Target, an LSM domain-containing protein from Bacillota: MRREQLEQMLGKKVTVTLFNNAVYTGTLRKTRDEAFKDNPNLFIPWKYYFLTNETNQCVSCLFRTSHVRSCKVIE

Starting binder, a nanobody (VHH) of 117 residues: QLQLVESGGGLVQAGGSLRLSCTASGSSVGMGWFRQGPGKEREFVAYIVDIDGGTYYADSVKGRFTISRDNAKNTLYLQMNSLKSEDTAVYYCAALYVERGRFENVWGKGTRVTVSS

A model of the two together, with the target as the first chain:
Amino acid sequence: MRREQLEQMLGKKVTVTLFNNAVYTGTLRKTRDEAFKDNPNLFIPWKYYFLTNETNQCVSCLFRTSHVRSCKVIE
Amino acid sequence: QLQLVESGGGLVQAGGSLRLSCTASGSSVGMGWFRQGPGKEREFVAYIVDIDGGTYYADSVKGRFTISRDNAKNTLYLQMNSLKSEDTAVYYCAALYVERGRFENVWGKGTRVTVSS
Repeated sequence: MRREQLEQMLGKKVTVTLFNNAVYTGTLRKTRDEAFKDNPNLFIPWKYYFLTNETNQCVSCLFRTSHVRSCKVIE
Repeated sequence: QLQLVESGGGLVQAGGSLRLSCTASGSSVGMGWFRQGPGKEREFVAYIVDIDGGTYYADSVKGRFTISRDNAKNTLYLQMNSLKSEDTAVYYCAALYVERGRFENVWGKGTRVTVSS
């Protein structure tokens, strides 16, 4: 999937199917390069996406655009 | 709830090797190791990302330490080779999760590594 297409879905509820056949449903989030540079107790790898549930808990692995078979917005 | 159980710490001579283990009771977005030496702040050591096995290391341990994960056992490992006295620390397993849109760690209780001359 193209990065531009996936980036347009940030903050929306989606169903993601990965090339390893995993399927996740949740709100699309992206790891942020700058948000955690000042915290010595965190390390966040760059340029990954993940999904959160309604209580903002992560319900997916971290994935990149190259791992995504399909991503569809759900209402 | 995610829980972490660490093991493998001990006393080892400089130049020696030691393998740390951390078993997780649930899923996370990735796992890693941090350490806190005497009189120092806790610092990042190594991290592994779940989906692609991508690894990251602090400069001070690169080439000497290897992080890995056995997905079947949900167990994180840190192979420490060529140990030096400055590697003496309490080593903490950490699992990364998201709460309220923010990344946070679940921490293990730590395992002590002492490197003697």

The site consisted mostly of target loops. One stretch presented N41, L42, F43, I44, P45, W46 and Y48, and another ran from N56 through C58, C61 and L62 to R64. Strand residues such as F50 and the helical H67 added to a surface rich in nonpolar and aromatic side chains. In the starting complex, binder Y47 and Y56 lay against target F43 and P45, binder F103 met target T31, I44 and F50, and binder D52 made a hydrogen bond to target Y48 and a salt bridge with target R64.

All structures and binding effects described here were computed, and none was measured. Numbering is sequential along each chain and does not follow an antibody scheme. Mutations are always in the binder, and each mutant was built on and compared with the best design up to that point, called the reference.

## Mutant 1: V29L/G54W

V29L/G54W ranked higher than the starting design and became the reference. Binder V29 had rested against target C58 and L62. Leucine, longer by one carbon, kept those partners and also reached C61. At binder position 54, glycine had made no consistent contact, and the tryptophan only grazed target Y48. Binder I51, meanwhile, lost touch with target L62.

Better coverage of the nonpolar cysteine and leucine patch is a plausible reason for the gain, but the mutations came together, so neither can take the credit alone.

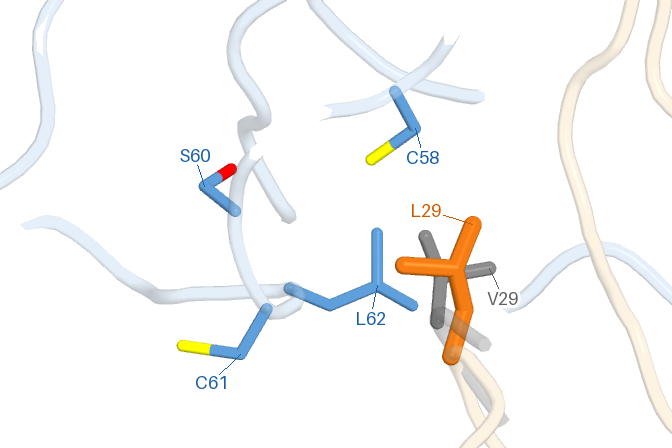
Binder V29L beside target C58, S60, C61 and L62, with the old side chain in gray, the new one in orange and target residues in blue. Throughout, dashed lines are the polar contacts of just the one model drawn; some don't hold up in repeat predictions, and the text doesn't count them.

## Mutant 2: L29K/Y56F

L29K/Y56F ranked lower and was dropped. In the reference, binder L29 covered target C58, C61 and L62, while binder Y56 sat on target F43 and P45. The mutant could not be placed reliably, so its contacts are unknown. A charged lysine would probably suit the nonpolar patch poorly, although removing the tyrosine hydroxyl may also have mattered.

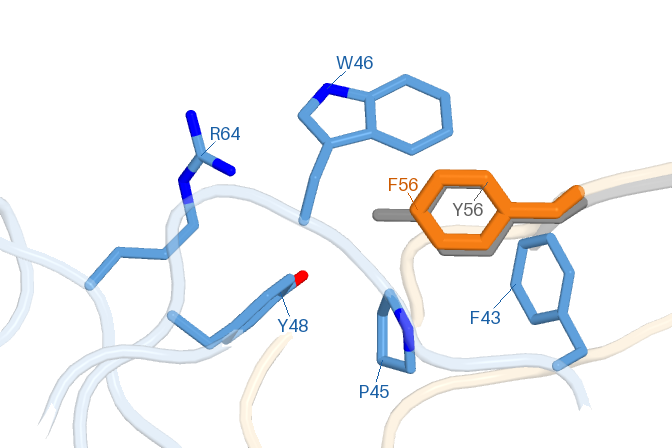
Binder Y56F with target F43, P45, W46, Y48 and R64.

## Mutant 3: Y47F/V49I/Y56W

With Y47F/V49I/Y56W the design ranked higher, and all three mutations were carried forward. Binder F47 lay on target F43 and P45 just as the tyrosine had. At binder position 49, valine had touched target P45 and Y48, whereas isoleucine touched Y48 and L62. Binder W56 retained target F43 and P45 and extended to Y48.

An indole offers a broad face to proline and aromatic rings, which may have helped here. This comparison did not show that each mutation was useful, however.

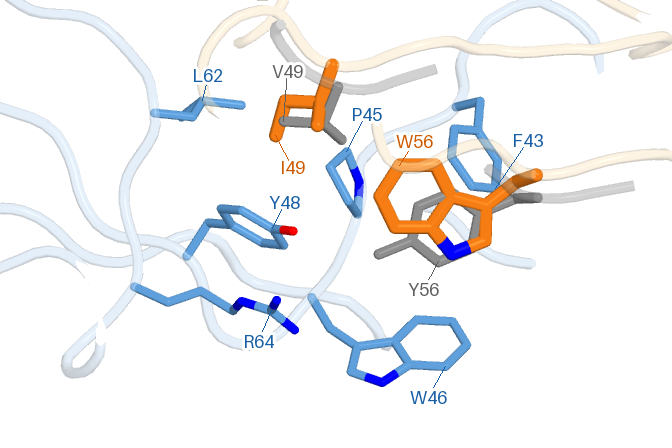
Binder Y56W and V49I among target F43, P45, W46, Y48, L62 and R64.

## Mutant 4: W56Y/L96N

W56Y/L96N ranked far lower, leaving the reference unchanged. Binder W56 had spanned target F43, P45 and Y48, and binder L96 had leaned on target I44. No dependable complex emerged for the mutant. Tyrosine at 56 had been compatible with a defined complex in earlier designs, which casts suspicion on the polar asparagine, but this pair alone could not separate the effects.

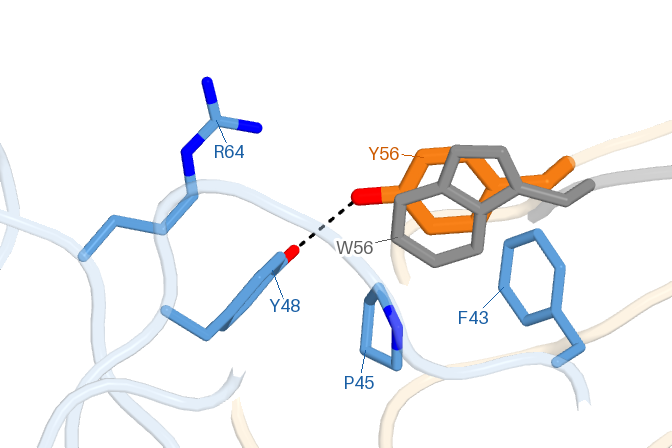
Binder W56Y next to target F43, P45, Y48 and R64.

## Mutant 5: I51Y/V98L

The pair I51Y/V98L ranked higher and took over as the reference. Binder I51 had contacted target F63 and H67. Tyrosine kept H67, gave up F63 and picked up L18, N20 and C61. Binder L98 held the valine's contacts with target F50 and C58 and added Q57. Elsewhere, binder I49 came into contact with target P45.

Both new side chains were larger, and either may have filled space left open before. Tyrosine, a ring with a polar tip, also seems a reasonable match for the mixed surface around target L18 and N20.

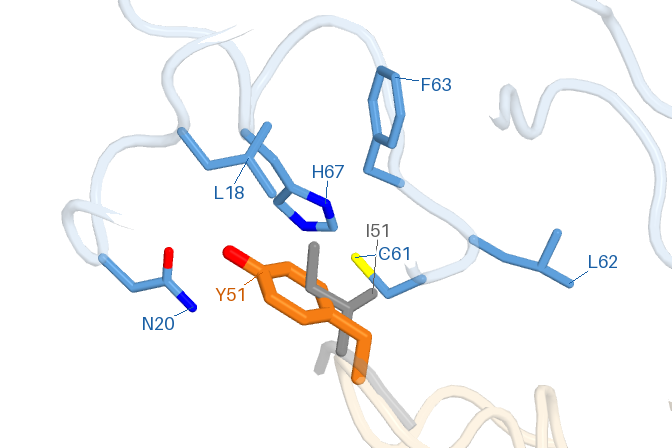
Binder I51Y with target L18, N20, C61, L62, F63 and H67.

## Mutant 6: I49V

I49V, a return to the starting residue, ranked higher and was kept. Isoleucine had touched target P45, Y48 and L62, and valine retained only P45 and Y48. Other binder residues gained, though: Y51 formed a hydrogen bond to target N20, and W56 reached target W46.

Removing one methyl group may have let those aromatic residues settle more favorably. A side chain can lose a contact of its own and still improve predicted binding, so it pays to inspect the neighbors too.

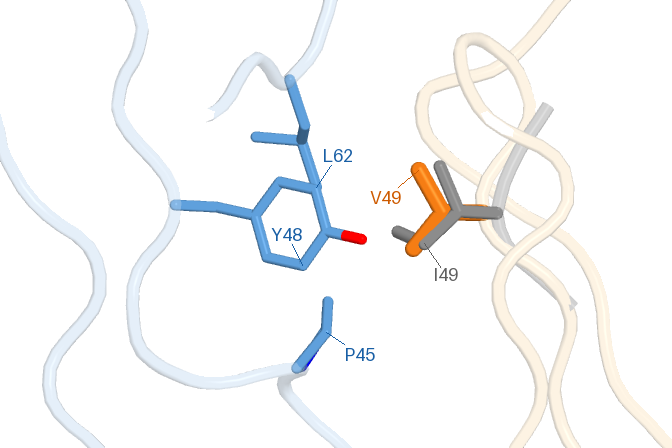
Binder I49V against target P45, Y48 and L62.

## Mutant 7: F47M/Y51T/W54F

F47M/Y51T/W54F ranked far lower and was discarded. In the reference, binder F47 rested on target F43 and P45, binder W54 lay against target R64, and binder Y51 touched target L18, C61 and H67 while hydrogen bonding to N20. The mutant's placement was too uncertain to read contacts from. Threonine cannot match the reach of tyrosine, methionine lacks a flat ring, and phenylalanine is smaller than tryptophan, so any of them could have cost packing.

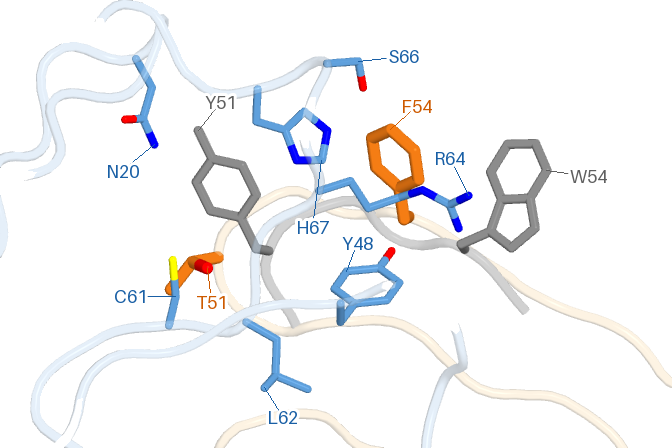
Binder Y51T and W54F with target N20, Y48, C61, L62, R64, S66 and H67.

## Mutant 8: F47G/L98S

F47G/L98S also ranked far lower than the reference. Binder F47 had covered target F43 and P45, and binder L98 had covered target F50 and C58. There was no trustworthy bound arrangement after the change. Glycine removed a side chain outright and serine substituted a small polar one, so the likely problem was lost hydrophobic surface at one or both patches.

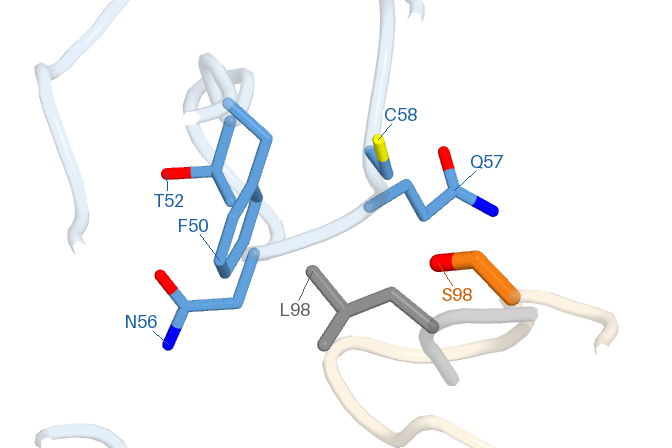
Binder L98S near target F50, T52, N56, Q57 and C58.

## Mutant 9: L96N

On its own, L96N ranked far lower and was not retained. In this reference, binder L96 only brushed target L42, F43, P45 and L62, and asparagine made similarly faint contact with L42, F43 and I44. Binder R42 lost its hydrogen bond to target N41, binder W56 lost target W46, and binder L98 gained target F36.

The light contacts at 96 hardly explain so large a drop. One possibility is that an amide was shielded from water in nonpolar surroundings without finding hydrogen bond partners. The result also suggests that L96N could have accounted for much of the loss in mutant 4.

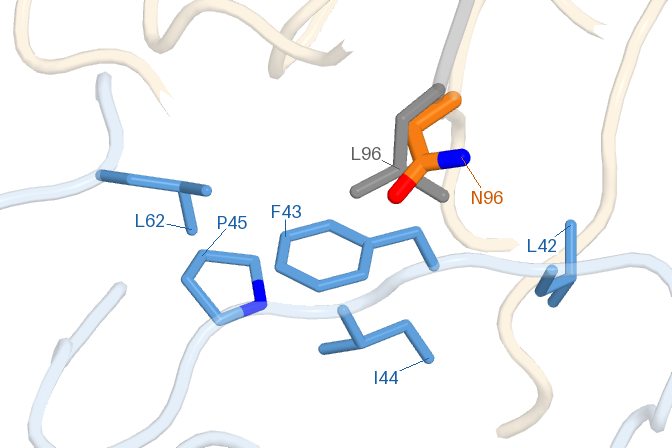
Binder L96N among target L42, F43, I44, P45 and L62.

## Mutant 10: F47Y/Y51Q

F47Y/Y51Q ranked lower, so the reference stood. Binder Y47 preserved the packing against target F43 and P45. Binder Q51 kept only target C61, losing L18, H67 and N20, including the hydrogen bond. Elsewhere, binder R42 packed against target N41 and binder F44 against target F36, while binder F34 lost target L42.

The contacts point toward position 51. Glutamine can form hydrogen bonds, but here it apparently could not stand in for a hydroxyl carried on a rigid ring.

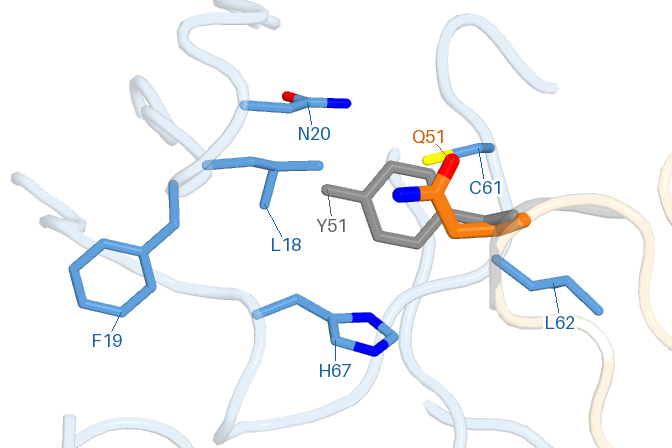
Binder Y51Q with target L18, F19, N20, C61, L62 and H67.

## Mutant 11: F103I

The single mutation F103I ranked far lower and was dropped. Binder F103 had fitted against target T31, I44 and F50, and with isoleucine no convincing complex was predicted. Since isoleucine is also hydrophobic, nonpolar character alone was evidently insufficient. The length and flat face of the phenyl ring probably mattered.

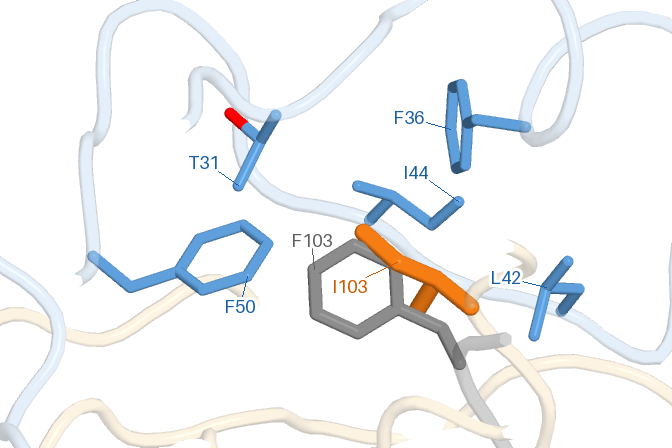
Binder F103I beside target T31, F36, L42, I44 and F50.

## Mutant 12: F47L/L98K

With F47L/L98K the design ranked far lower, and neither mutation was kept. The reference had binder F47 on target F43 and P45 and binder L98 on target F50 and C58, but the mutant's binding mode was unresolved. Lysine would bring a charge to a nonpolar contact, and leucine would remove an aromatic face. As in mutant 8, these positions changed together, so their shares of the loss are unknown.

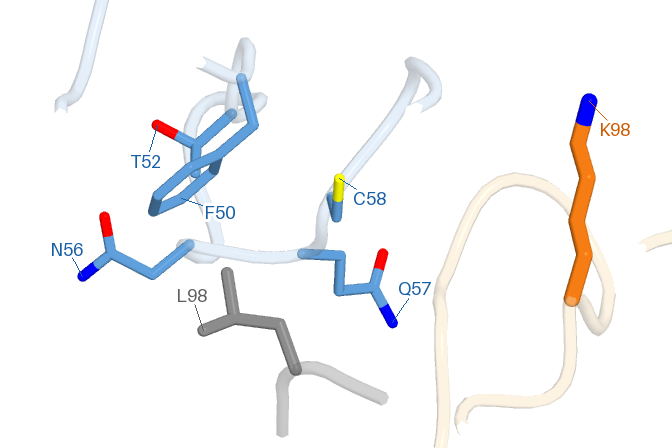
Binder L98K, superimposed on the reference pose, with target F50, T52, N56, Q57 and C58.

## Mutant 13: F47Y

F47Y ranked about level with the reference, which kept F47. Either ring lay against target F43 and P45, and the mutant added a contact between binder F44 and target F36.

The hydroxyl therefore seemed to matter little. That makes Y51Q the likelier cause of the loss in mutant 10, and it suggests that Y47F contributed little to mutant 3, although the background there was different.

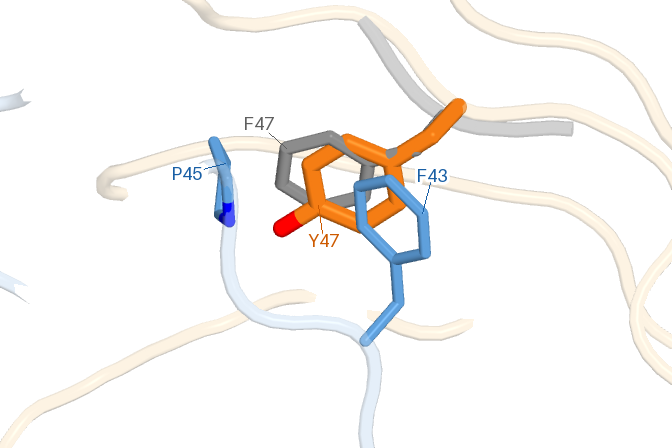
Binder F47Y against target F43 and P45.

## Mutant 14: F47T/Y51R

F47T/Y51R ranked far lower and was set aside. It removed the binder ring that had met target F43 and P45, along with the one that had met target L18, N20, C61 and H67. The prediction was too uncertain to show what replaced those contacts. Threonine was probably too short to cover the first patch, and a flexible, charged arginine may have been a poor fit for the second.

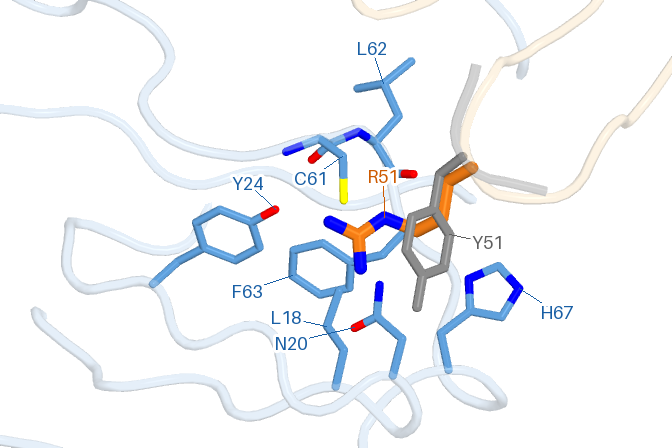
Binder Y51R, overlaid on the reference pose, with target L18, N20, Y24, C61, L62, F63 and H67.

## Mutant 15: V49L/Y51M/W56F

The combination V49L/Y51M/W56F ranked far lower and was not carried forward. Binder L49 added target L62 to P45 and Y48, the same pattern that isoleucine had shown before mutant 6. Binder M51 held target C61 and H67 but lost L18 and N20, hydrogen bond included. Binder F56 kept target F43 and P45 without reaching W46 or Y48, and binder D52 stopped packing against target Y48.

All the replacements were hydrophobic, so the loss more likely reflected shape, reach and the missing hydrogen bond, in unknown proportions.

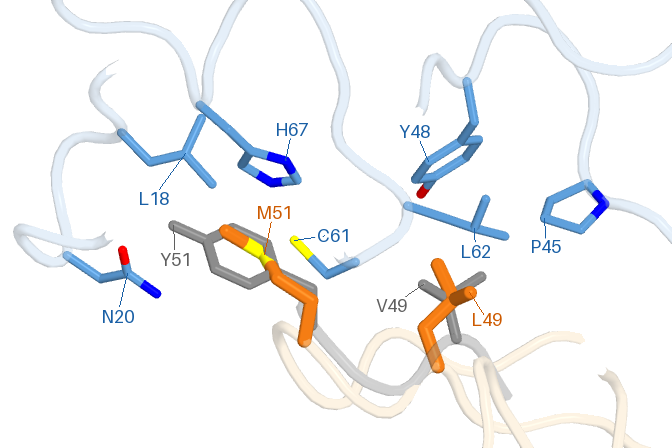
Binder Y51M and V49L with target L18, N20, P45, Y48, C61, L62 and H67.

## Mutant 16: F47Y/Y51I/W54S

F47Y/Y51I/W54S ranked far lower, and the reference held. Binder Y47 stayed on target F43 and P45. Binder I51 went back to target F63 and H67, giving up L18, C61 and the hydrogen bond to N20. At binder position 54, tryptophan's packing against target R64 gave way to a serine hydrogen bond with target Y48. Binder W56 also lost target W46.

Because F47Y alone had been neutral, the damage probably came from position 51, 54 or both, and the new hydrogen bond did not make up for it.

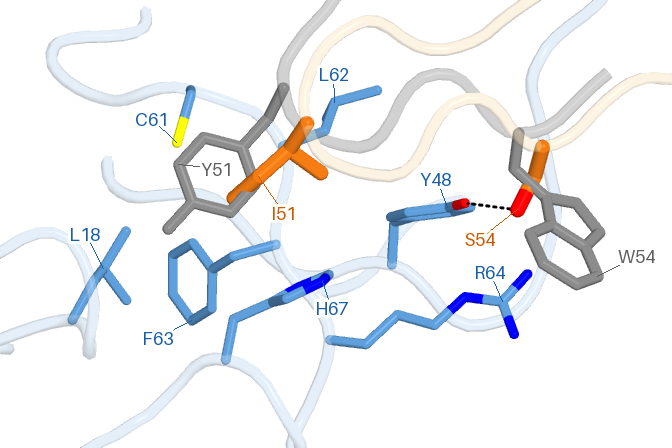
Binder Y51I and W54S with target L18, Y48, C61, L62, F63, R64 and H67.

## What the predictions favored

The best design overall was mutant 6, which differed from the start by V29L/Y47F/I51Y/G54W/Y56W/V98L. It ranked far higher than the starting nanobody, and its interface was predicted with confidence.

Its sequence: QLQLVESGGGLVQAGGSLRLSCTASGSSLGMGWFRQGPGKEREFVAFIVDYDGWTWYADSVKGRFTISRDNAKNTLYLQMNSLKSEDTAVYYCAALYLERGRFENVWGKGTRVTVSS

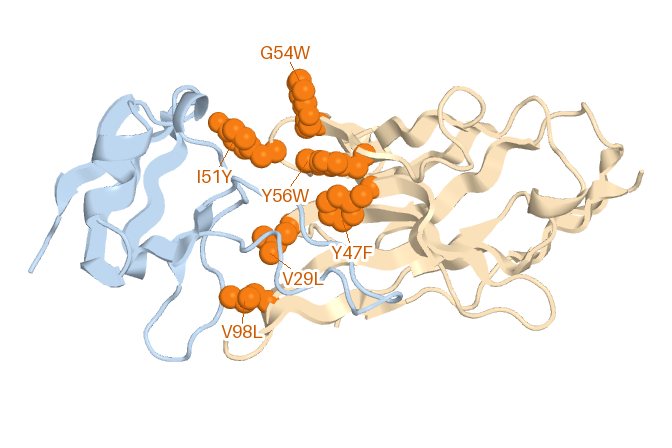
The whole final complex, with the target in pale blue, the binder in pale orange and the side chains that differ from the start as orange spheres.

The predictions favored broad aromatic coverage of the target loop from F43 to Y48, using phenylalanine or tyrosine at binder position 47, tryptophan at 56 and a compact valine at 49. They favored tyrosine at binder position 51, where it spanned target L18, C61 and H67 and hydrogen bonded to N20. Binder L29 and L98 covered the nonpolar surface around target C58, binder F103 met target I44 and F50, and binder W54 lay on target R64. Single mutations directly supported V49, L96 and F103 and showed the tolerance at 47, while the other preferences rest on combinations.

Hydrogen bonds accompanied this packing. Binder D52 bonded to target Y48, binder R42 and N105 to target N41, and the backbone of binder G101 to that of target N56. None of these binder residues was varied.

For predicted affinity, the changes to avoid were polar or charged replacements for the binder leucines at 29, 96 and 98, loss of the rings at 47, 51 and 103, and extra bulk at 49. The predictions favored keeping binder L96 even though it made only light contact with the target.